Researcher: What is the target, and where does the binder sit?

Modeller: It is an AsnC-family transcriptional regulator from Bacillota, possibly just one domain of it. The binder, a nanobody, covers a helical stretch and the strand beyond it. All structures and binding outcomes here come from computation, not measurement.

Researcher: These are the sequences, numbered straight along each chain without an antibody scheme.

Target: MSCYFEIETKPDNLSQVTDILYKNDTVTQIYRVTGRDKLHVHAVASSSDEMELFLHNVIDTLPGIVSCSCNTILSRIKDIKGLRL

Starting nanobody: QVQLVESGGGLVQAGGSLRLSCAASGSTSGFFSSGWYRQAPGKQRELVAAISSSGKTYYADSVKGRFTLSRDNAKNTVYLQMNSLKPEDTAVYYCNVWANRRYWGQGTQVTVSS

Here is the predicted structure of the unmutated complex.
């Protein structure tokens, strides 16, 4: 099961949030995007129960979050060349 | 939209019990999961207990055996039964739900006196 997150932090918390997510094995990709202190994050879990636990343990305890959205990835219409998913 | 209202907080003696409620209104179907969190002054918010969409429960080590999380789907309400309360449990308690997006309640104060 794969989810895509858009996370906006307070400026002072961006590096801390990035470090927490980087160390977590459920998180597979983190992108810093232009404009604001915003991250695009991809996570993969073995089940919906595992993903929900990740939401509560990790996402919902992140410091300094301004906004957070999560979308389940239904399919990969065009994927990164050379990746095995 | 989902709106959450926490209730049941208050002042209680150490060793006592409280039952917190988190009632959801608005979109009443499709709850994915819910959690209870607490934040003491000057500390980060921490997860206390969570219940998954399948009904599996998780508890922080500091509350395991003392707190029980349950859900009443007919009332769209999640309950946190808190027993054997300690002064260190003093905090503002927040509930959330994950559905299409995350929704938080306003918080309810729990104060445990020695």

Which residues meet at the outset?

Modeller: The target's helical stretch presents acidic D49, E52 and D60, with L53, L55 and H56 between them, and the strand runs from S67 to C70. The binder's CDR2 faces D49, E52 and L53, while CDR1 meets E52 and H56. Its framework Y37 hydrogen-bonds to H56 and D60, and CDR3 reaches D60 and the strand.

Researcher: Taking this as the working design, what does the replacement S53F do in CDR2?

Modeller: The mutant is predicted to bind more weakly. Binder S53 hydrogen-bonds to target E52 through both backbone and side chain. Phenylalanine has no hydroxyl to offer the carboxylate and adds considerable bulk. Either could matter, but the mutant has no reliable docked structure to inspect.

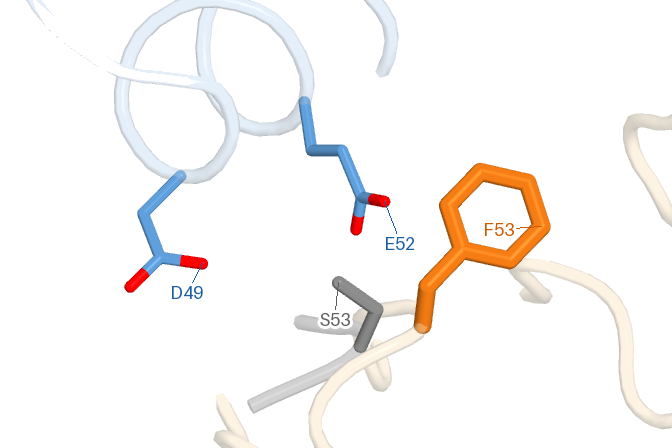
S53F near target D49 and E52, with the old side chain in gray, the new one in orange and target residues in blue. The close-ups each come from a single predicted structure, whose polar contacts are dashed; the text follows the consensus of the predictions, so the two can differ.

Researcher: And the smaller, polar aspartate, S53D?

Modeller: That too is predicted to bind more weakly, and its placement is uncertain. Aspartate would replace a hydrogen-bond donor with a negative charge beside target E52, so repulsion is plausible. S53 stays.

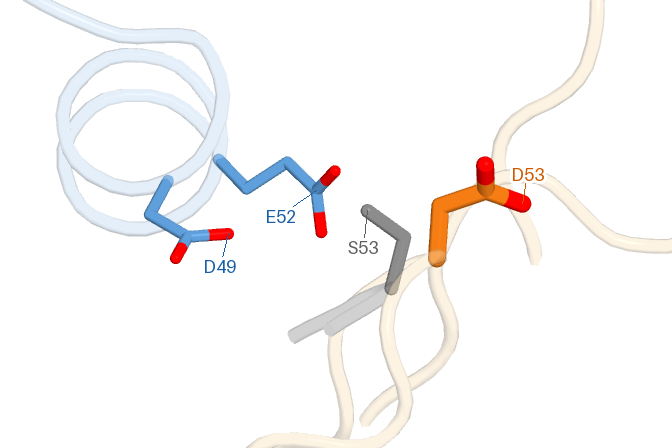
S53D with target D49 and E52.

Researcher: What about G35L, at the end of CDR1?

Modeller: Weaker binding is predicted. Binder G35 only grazes target H56, and with leucine the complex has no dependable arrangement. Since glycine has no side chain, its role may be to leave room for the histidine.

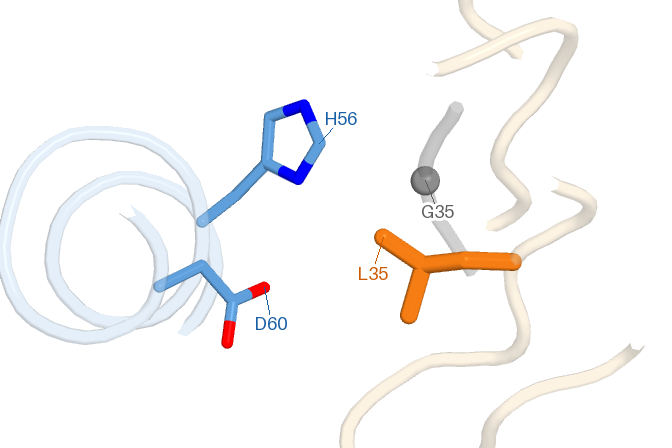
G35L with target H56 and D60.

Researcher: How do S33R and G35E fare together?

Modeller: The pair is predicted to bind more weakly. Binder S33 rests against target E52 and H56 and hydrogen-bonds to the histidine. Arginine could in principle pair with E52, but both replacements add charge and length around H56. The mutant's position is unresolved, and neither can be blamed alone.

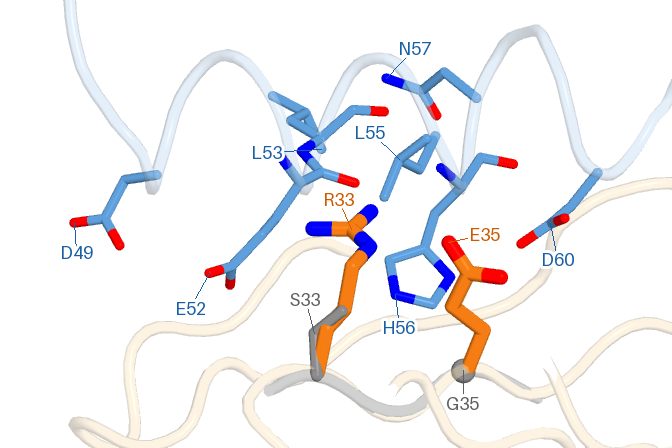
S33R and G35E laid onto the earlier design's pose, with target residues including E52, H56 and D60.

Researcher: What happens with S33T by itself?

Modeller: It is predicted to bind more tightly and becomes the working design. Threonine keeps serine's contacts with target E52 and H56, including the hydrogen bond. Elsewhere, binder Y37 loses contact with target T61, and binder L47 with target N57. The contacts don't explain the gain, though the added methyl may fill space or steady the hydroxyl.

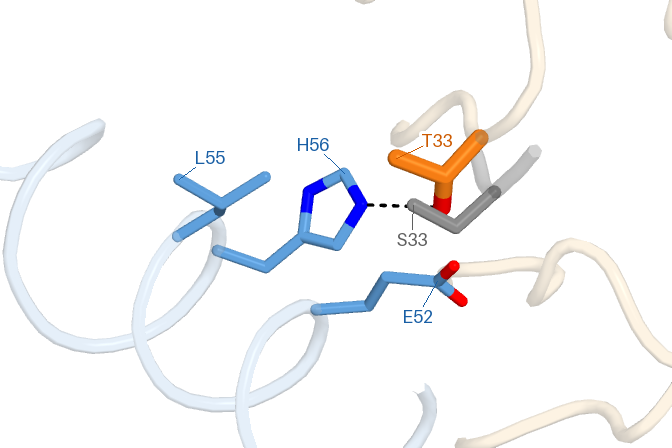
S33T with target E52, L55 and H56.

Researcher: And T33A at that position?

Modeller: The prediction is much weaker binding, with no trustworthy placement. Alanine removes both the hydroxyl that bonds to target H56 and the branch. Since it is small, crowding is unlikely, which suggests that threonine's contacts themselves matter.

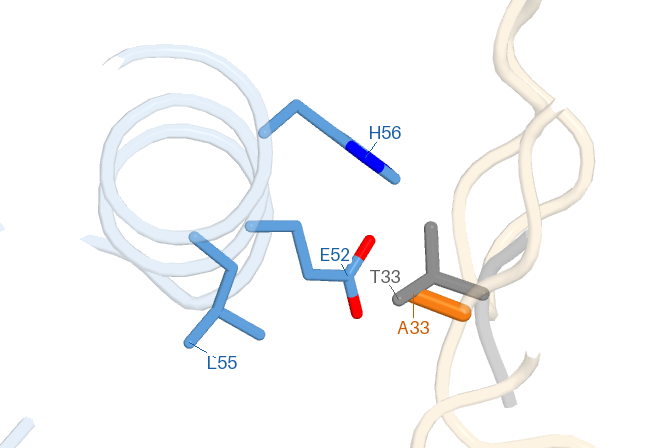
T33A with target E52, L55 and H56.

Researcher: Over in CDR2, what does Y58V do?

Modeller: Predicted binding is about the same. Binder Y58 lies against target L53, and valine preserves that nonpolar contact, so the aromatic ring seems dispensable. The working design keeps tyrosine.

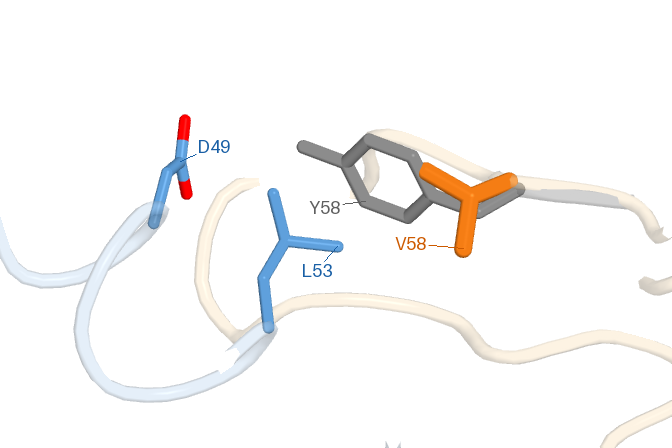
Y58V with target D49 and L53.

Researcher: What about a polar residue there, Y58Q?

Modeller: Again, the predicted binding hardly moves. Glutamine only brushes target L53, H56 and N57. As loosening the L53 contact costs nothing evident, this position probably contributes little, and Y58 stays.

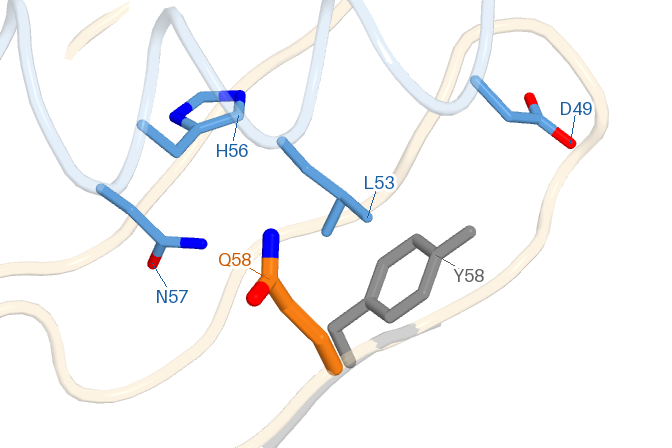
Y58Q with target D49, L53, H56 and N57.

Researcher: In CDR3, how does N100D fare?

Modeller: It is predicted to bind about as tightly as the working design. Binder N100 makes a backbone-to-backbone hydrogen bond with target C70. Aspartate loses it and just skims S69, so that bond appears unnecessary on its own. The replacement is not kept.

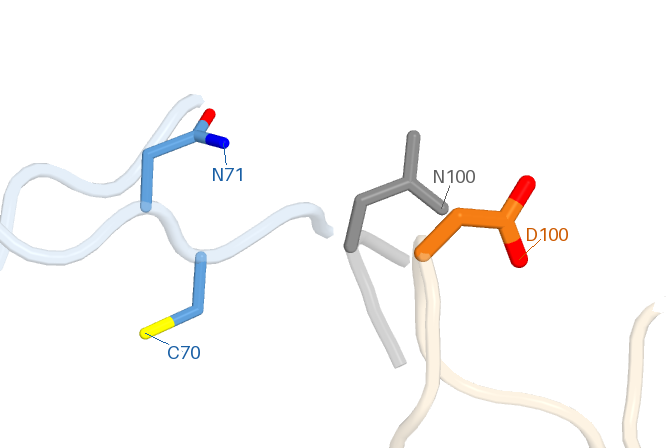
N100D with target C70 and N71.

Researcher: And G35K combined with N100D?

Modeller: This mutant is predicted to bind much more weakly, and no convincing complex emerges. Because N100D alone is neutral, suspicion falls on the lysine. It would put a long, charged chain where glycine leaves space beside target H56.

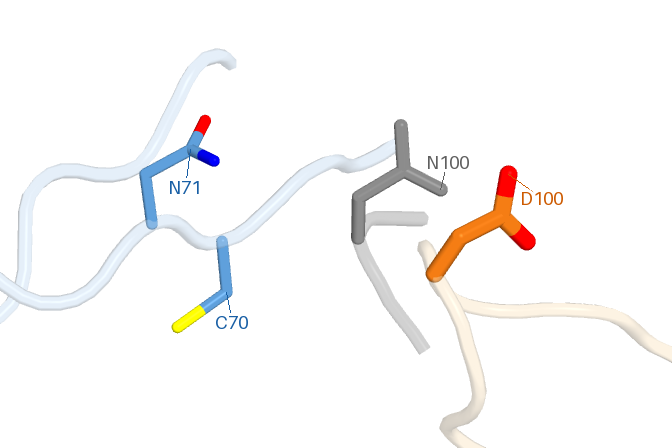
N100D in the double mutant, laid onto the earlier design's pose, with target C70 and N71.

Researcher: What do F32M and T33D do together in CDR1?

Modeller: They are predicted to make binding much weaker, and the docking is uncertain. Binder F32 leans on target E52 and L55, while T33 bonds to H56. Methionine gives up the flat ring, and aspartate brings negative charge near E52. Either or both could be responsible.

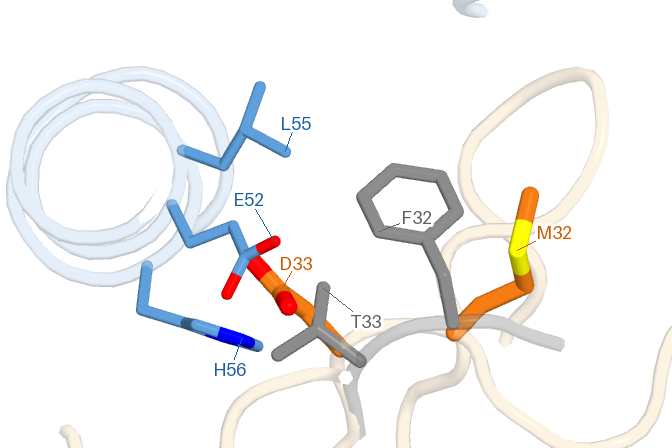
F32M and T33D laid onto the earlier design's pose, with target E52, L55 and H56.

Researcher: What about S52L in CDR2?

Modeller: It is predicted to bind much more tightly and is now the working design. Binder S52 had only marginal contact with target D49 and E52 in the preceding design. Leucine settles against both and reaches L53, although binder R101 loses contact with target S69. Even acidic side chains have nonpolar carbons, and leucine probably covers those along with L53.

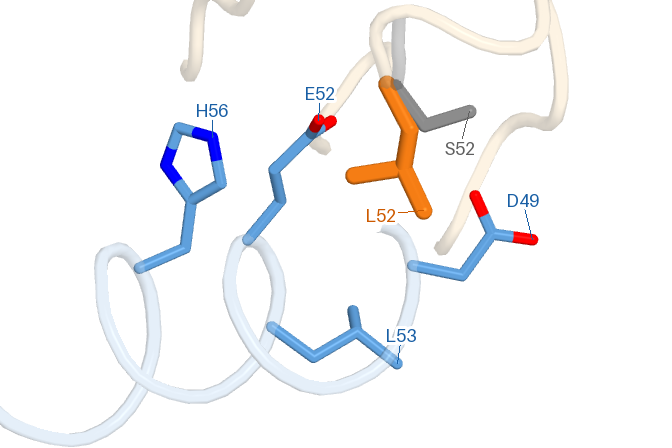
S52L with target D49, E52, L53 and H56.

Researcher: On that background, what does G35F do?

Modeller: Much weaker binding is predicted, without a credible docked structure. A ring might be imagined stacking on target H56, but every mutant with a side chain here, charged or nonpolar, has fared worse. Lack of room is the simplest inference.

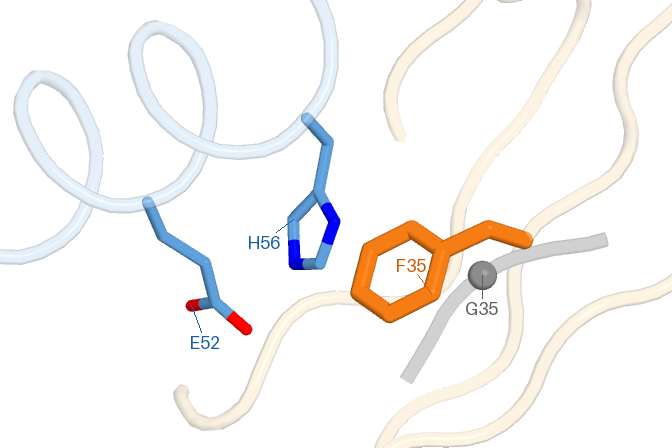
G35F with target E52 and H56.

Researcher: How about N100Q with R102Q in CDR3?

Modeller: Together they are predicted to bind more tightly, and both enter the working design. Binder R102 had a salt bridge to target D60 and a hydrogen bond to the backbone of I59. Q102 gives those up, instead hydrogen-bonding to D60 and nestling against C68. The backbone bonds from binder 100 to C70 and from 102 to C68 persist, and binder R101 regains contact with S69. The loop may fit the strand better, but the credit cannot be divided between the replacements.

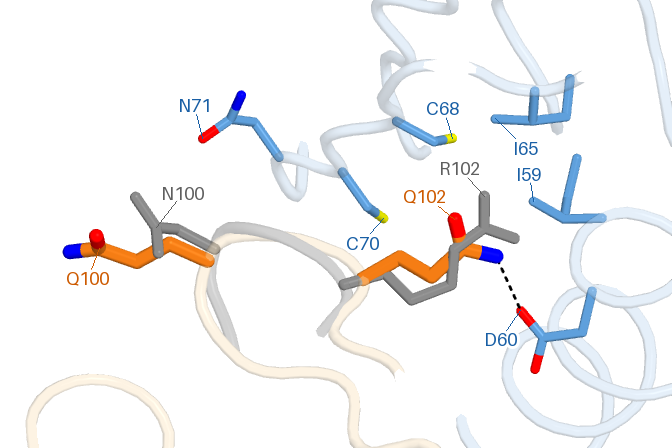
N100Q and R102Q with target residues including I59, D60, C68 and C70.

Researcher: And R101Q, between those two?

Modeller: Predicted binding is essentially unchanged. Glutamine lies against target S69 as arginine does, and binder W98 also picks up contact with S69. The positive charge seems unimportant here, and R101 stays.

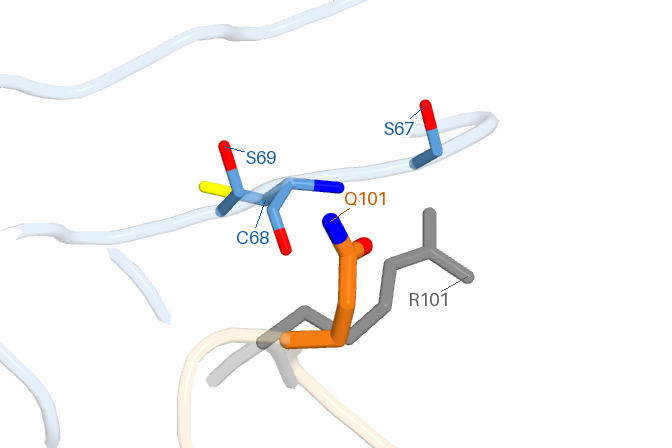
R101Q with target S67, C68 and S69.

Researcher: Back in CDR2, what does L52P do?

Modeller: The mutant is predicted to bind much more weakly. Proline still meets target E52 but loses leucine's contacts with D49 and L53, while binder W98 gains one with S69. The short ring probably cannot span the patch, and it may also distort the loop.

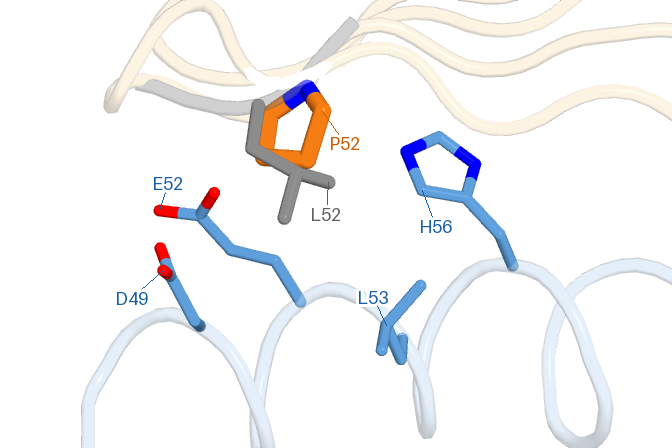
L52P with target D49, E52, L53 and H56.

Researcher: And lysine there, L52K?

Modeller: That is also predicted to bind much more weakly. Lysine touches target D49, E52 and L53 just as leucine does. Binder K56 even gains a salt bridge to D49, and W98 a contact with S69, so the contacts don't account for the loss. K52 forms no salt bridge itself, and partly burying its charge may be costly.

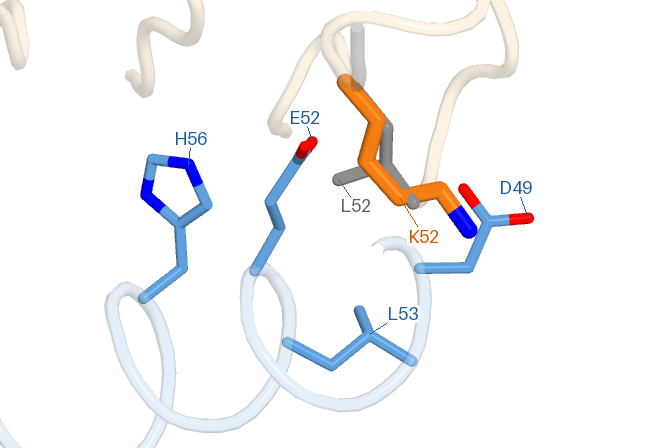
L52K with target D49, E52, L53 and H56.

Researcher: What happens with S34K in CDR1?

Modeller: It is predicted to bind more weakly. Serine and lysine alike make only glancing contact with target H56, and binder K56 gains a salt bridge to D49. The interface offers no clear cause. The long side chain may be awkward within the nanobody itself.

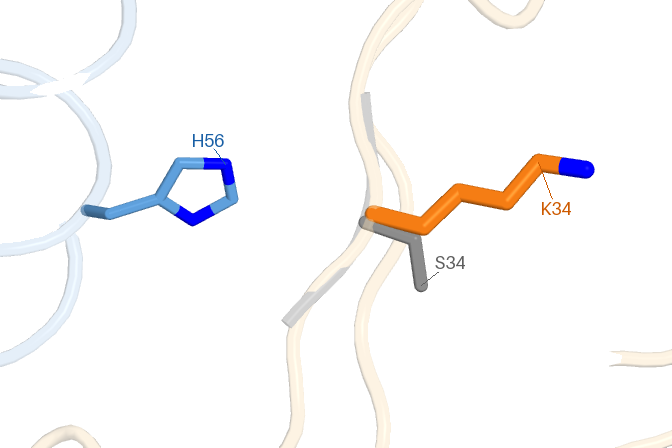
S34K with target H56.

Researcher: And S53E together with K56R?

Modeller: The combination is predicted to bind more weakly. Binder E53 keeps the backbone hydrogen bond to target E52 but swaps serine's side-chain bond for a nearby like charge. R56 forms a salt bridge with target D49, which K56 hardly reached. Binder S54 loses its bond to D49, while T33 gains one to E52 and W98 touches S69. Repulsion would fit the S53D result, though this pair does not isolate it.

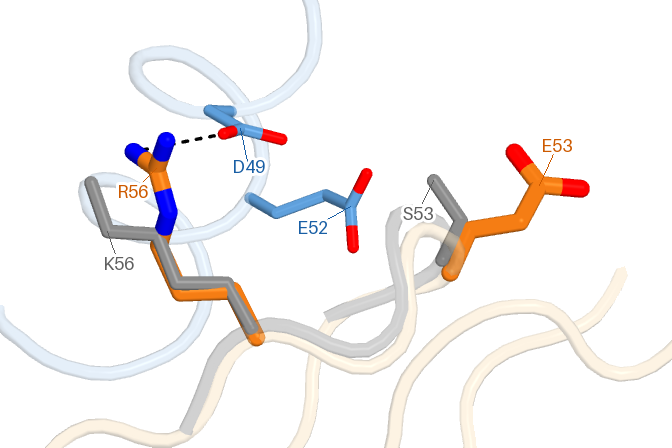
S53E and K56R with target D49 and E52.

Researcher: Which design comes out best overall?

Modeller: The one carrying S33T, S52L, N100Q and R102Q. It is predicted to bind much more tightly than the starting nanobody, with moderate confidence in the modelled interface.

Final nanobody: QVQLVESGGGLVQAGGSLRLSCAASGSTSGFFTSGWYRQAPGKQRELVAAILSSGKTYYADSVKGRFTLSRDNAKNTVYLQMNSLKPEDTAVYYCNVWAQRQYWGQGTQVTVSS

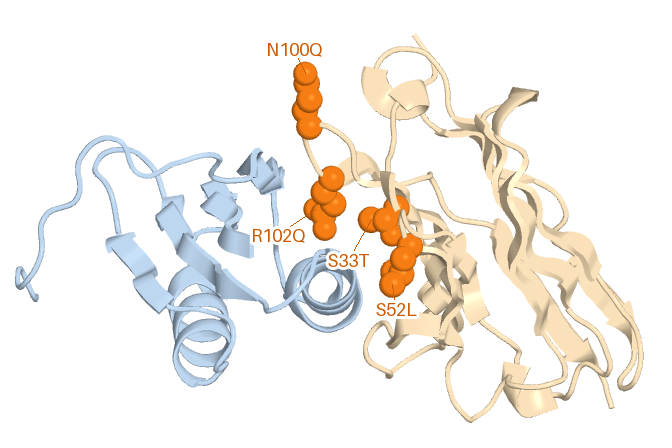
The whole final complex, with the target in pale blue, the binder in pale orange and side chains that differ from the start as orange spheres.

Researcher: So what does this target want from a binder?

Modeller: Around target D49, E52 and L53, the predictions favor a branched, nonpolar leucine at binder 52, with serine at 53 bonding to E52. Beside target H56, they favor threonine at 33 and glycine at 35, suggesting a need for a compact hydroxyl-bearing residue and free space.

Target D60 takes hydrogen bonds from binder Y37, N96, W98 and Q102, and W98 also covers L55, I59, C68 and C70. Of these binder positions only 102 is varied, so the others' importance is inferred from structure alone. Along the target strand, glutamines at 100 and 102 are favored as a pair, while binder 58 and 101 tolerate the replacements tried.

The predictions argue against adding a side chain at 35, alanine at 33, an acid or bulky ring at 53, proline at 52, and lysine at 34 or 52. Although the site is acidic, adding positive charge does not improve predicted binding in these mutants. Close fit and well-placed neutral hydrogen bonds appear to matter more.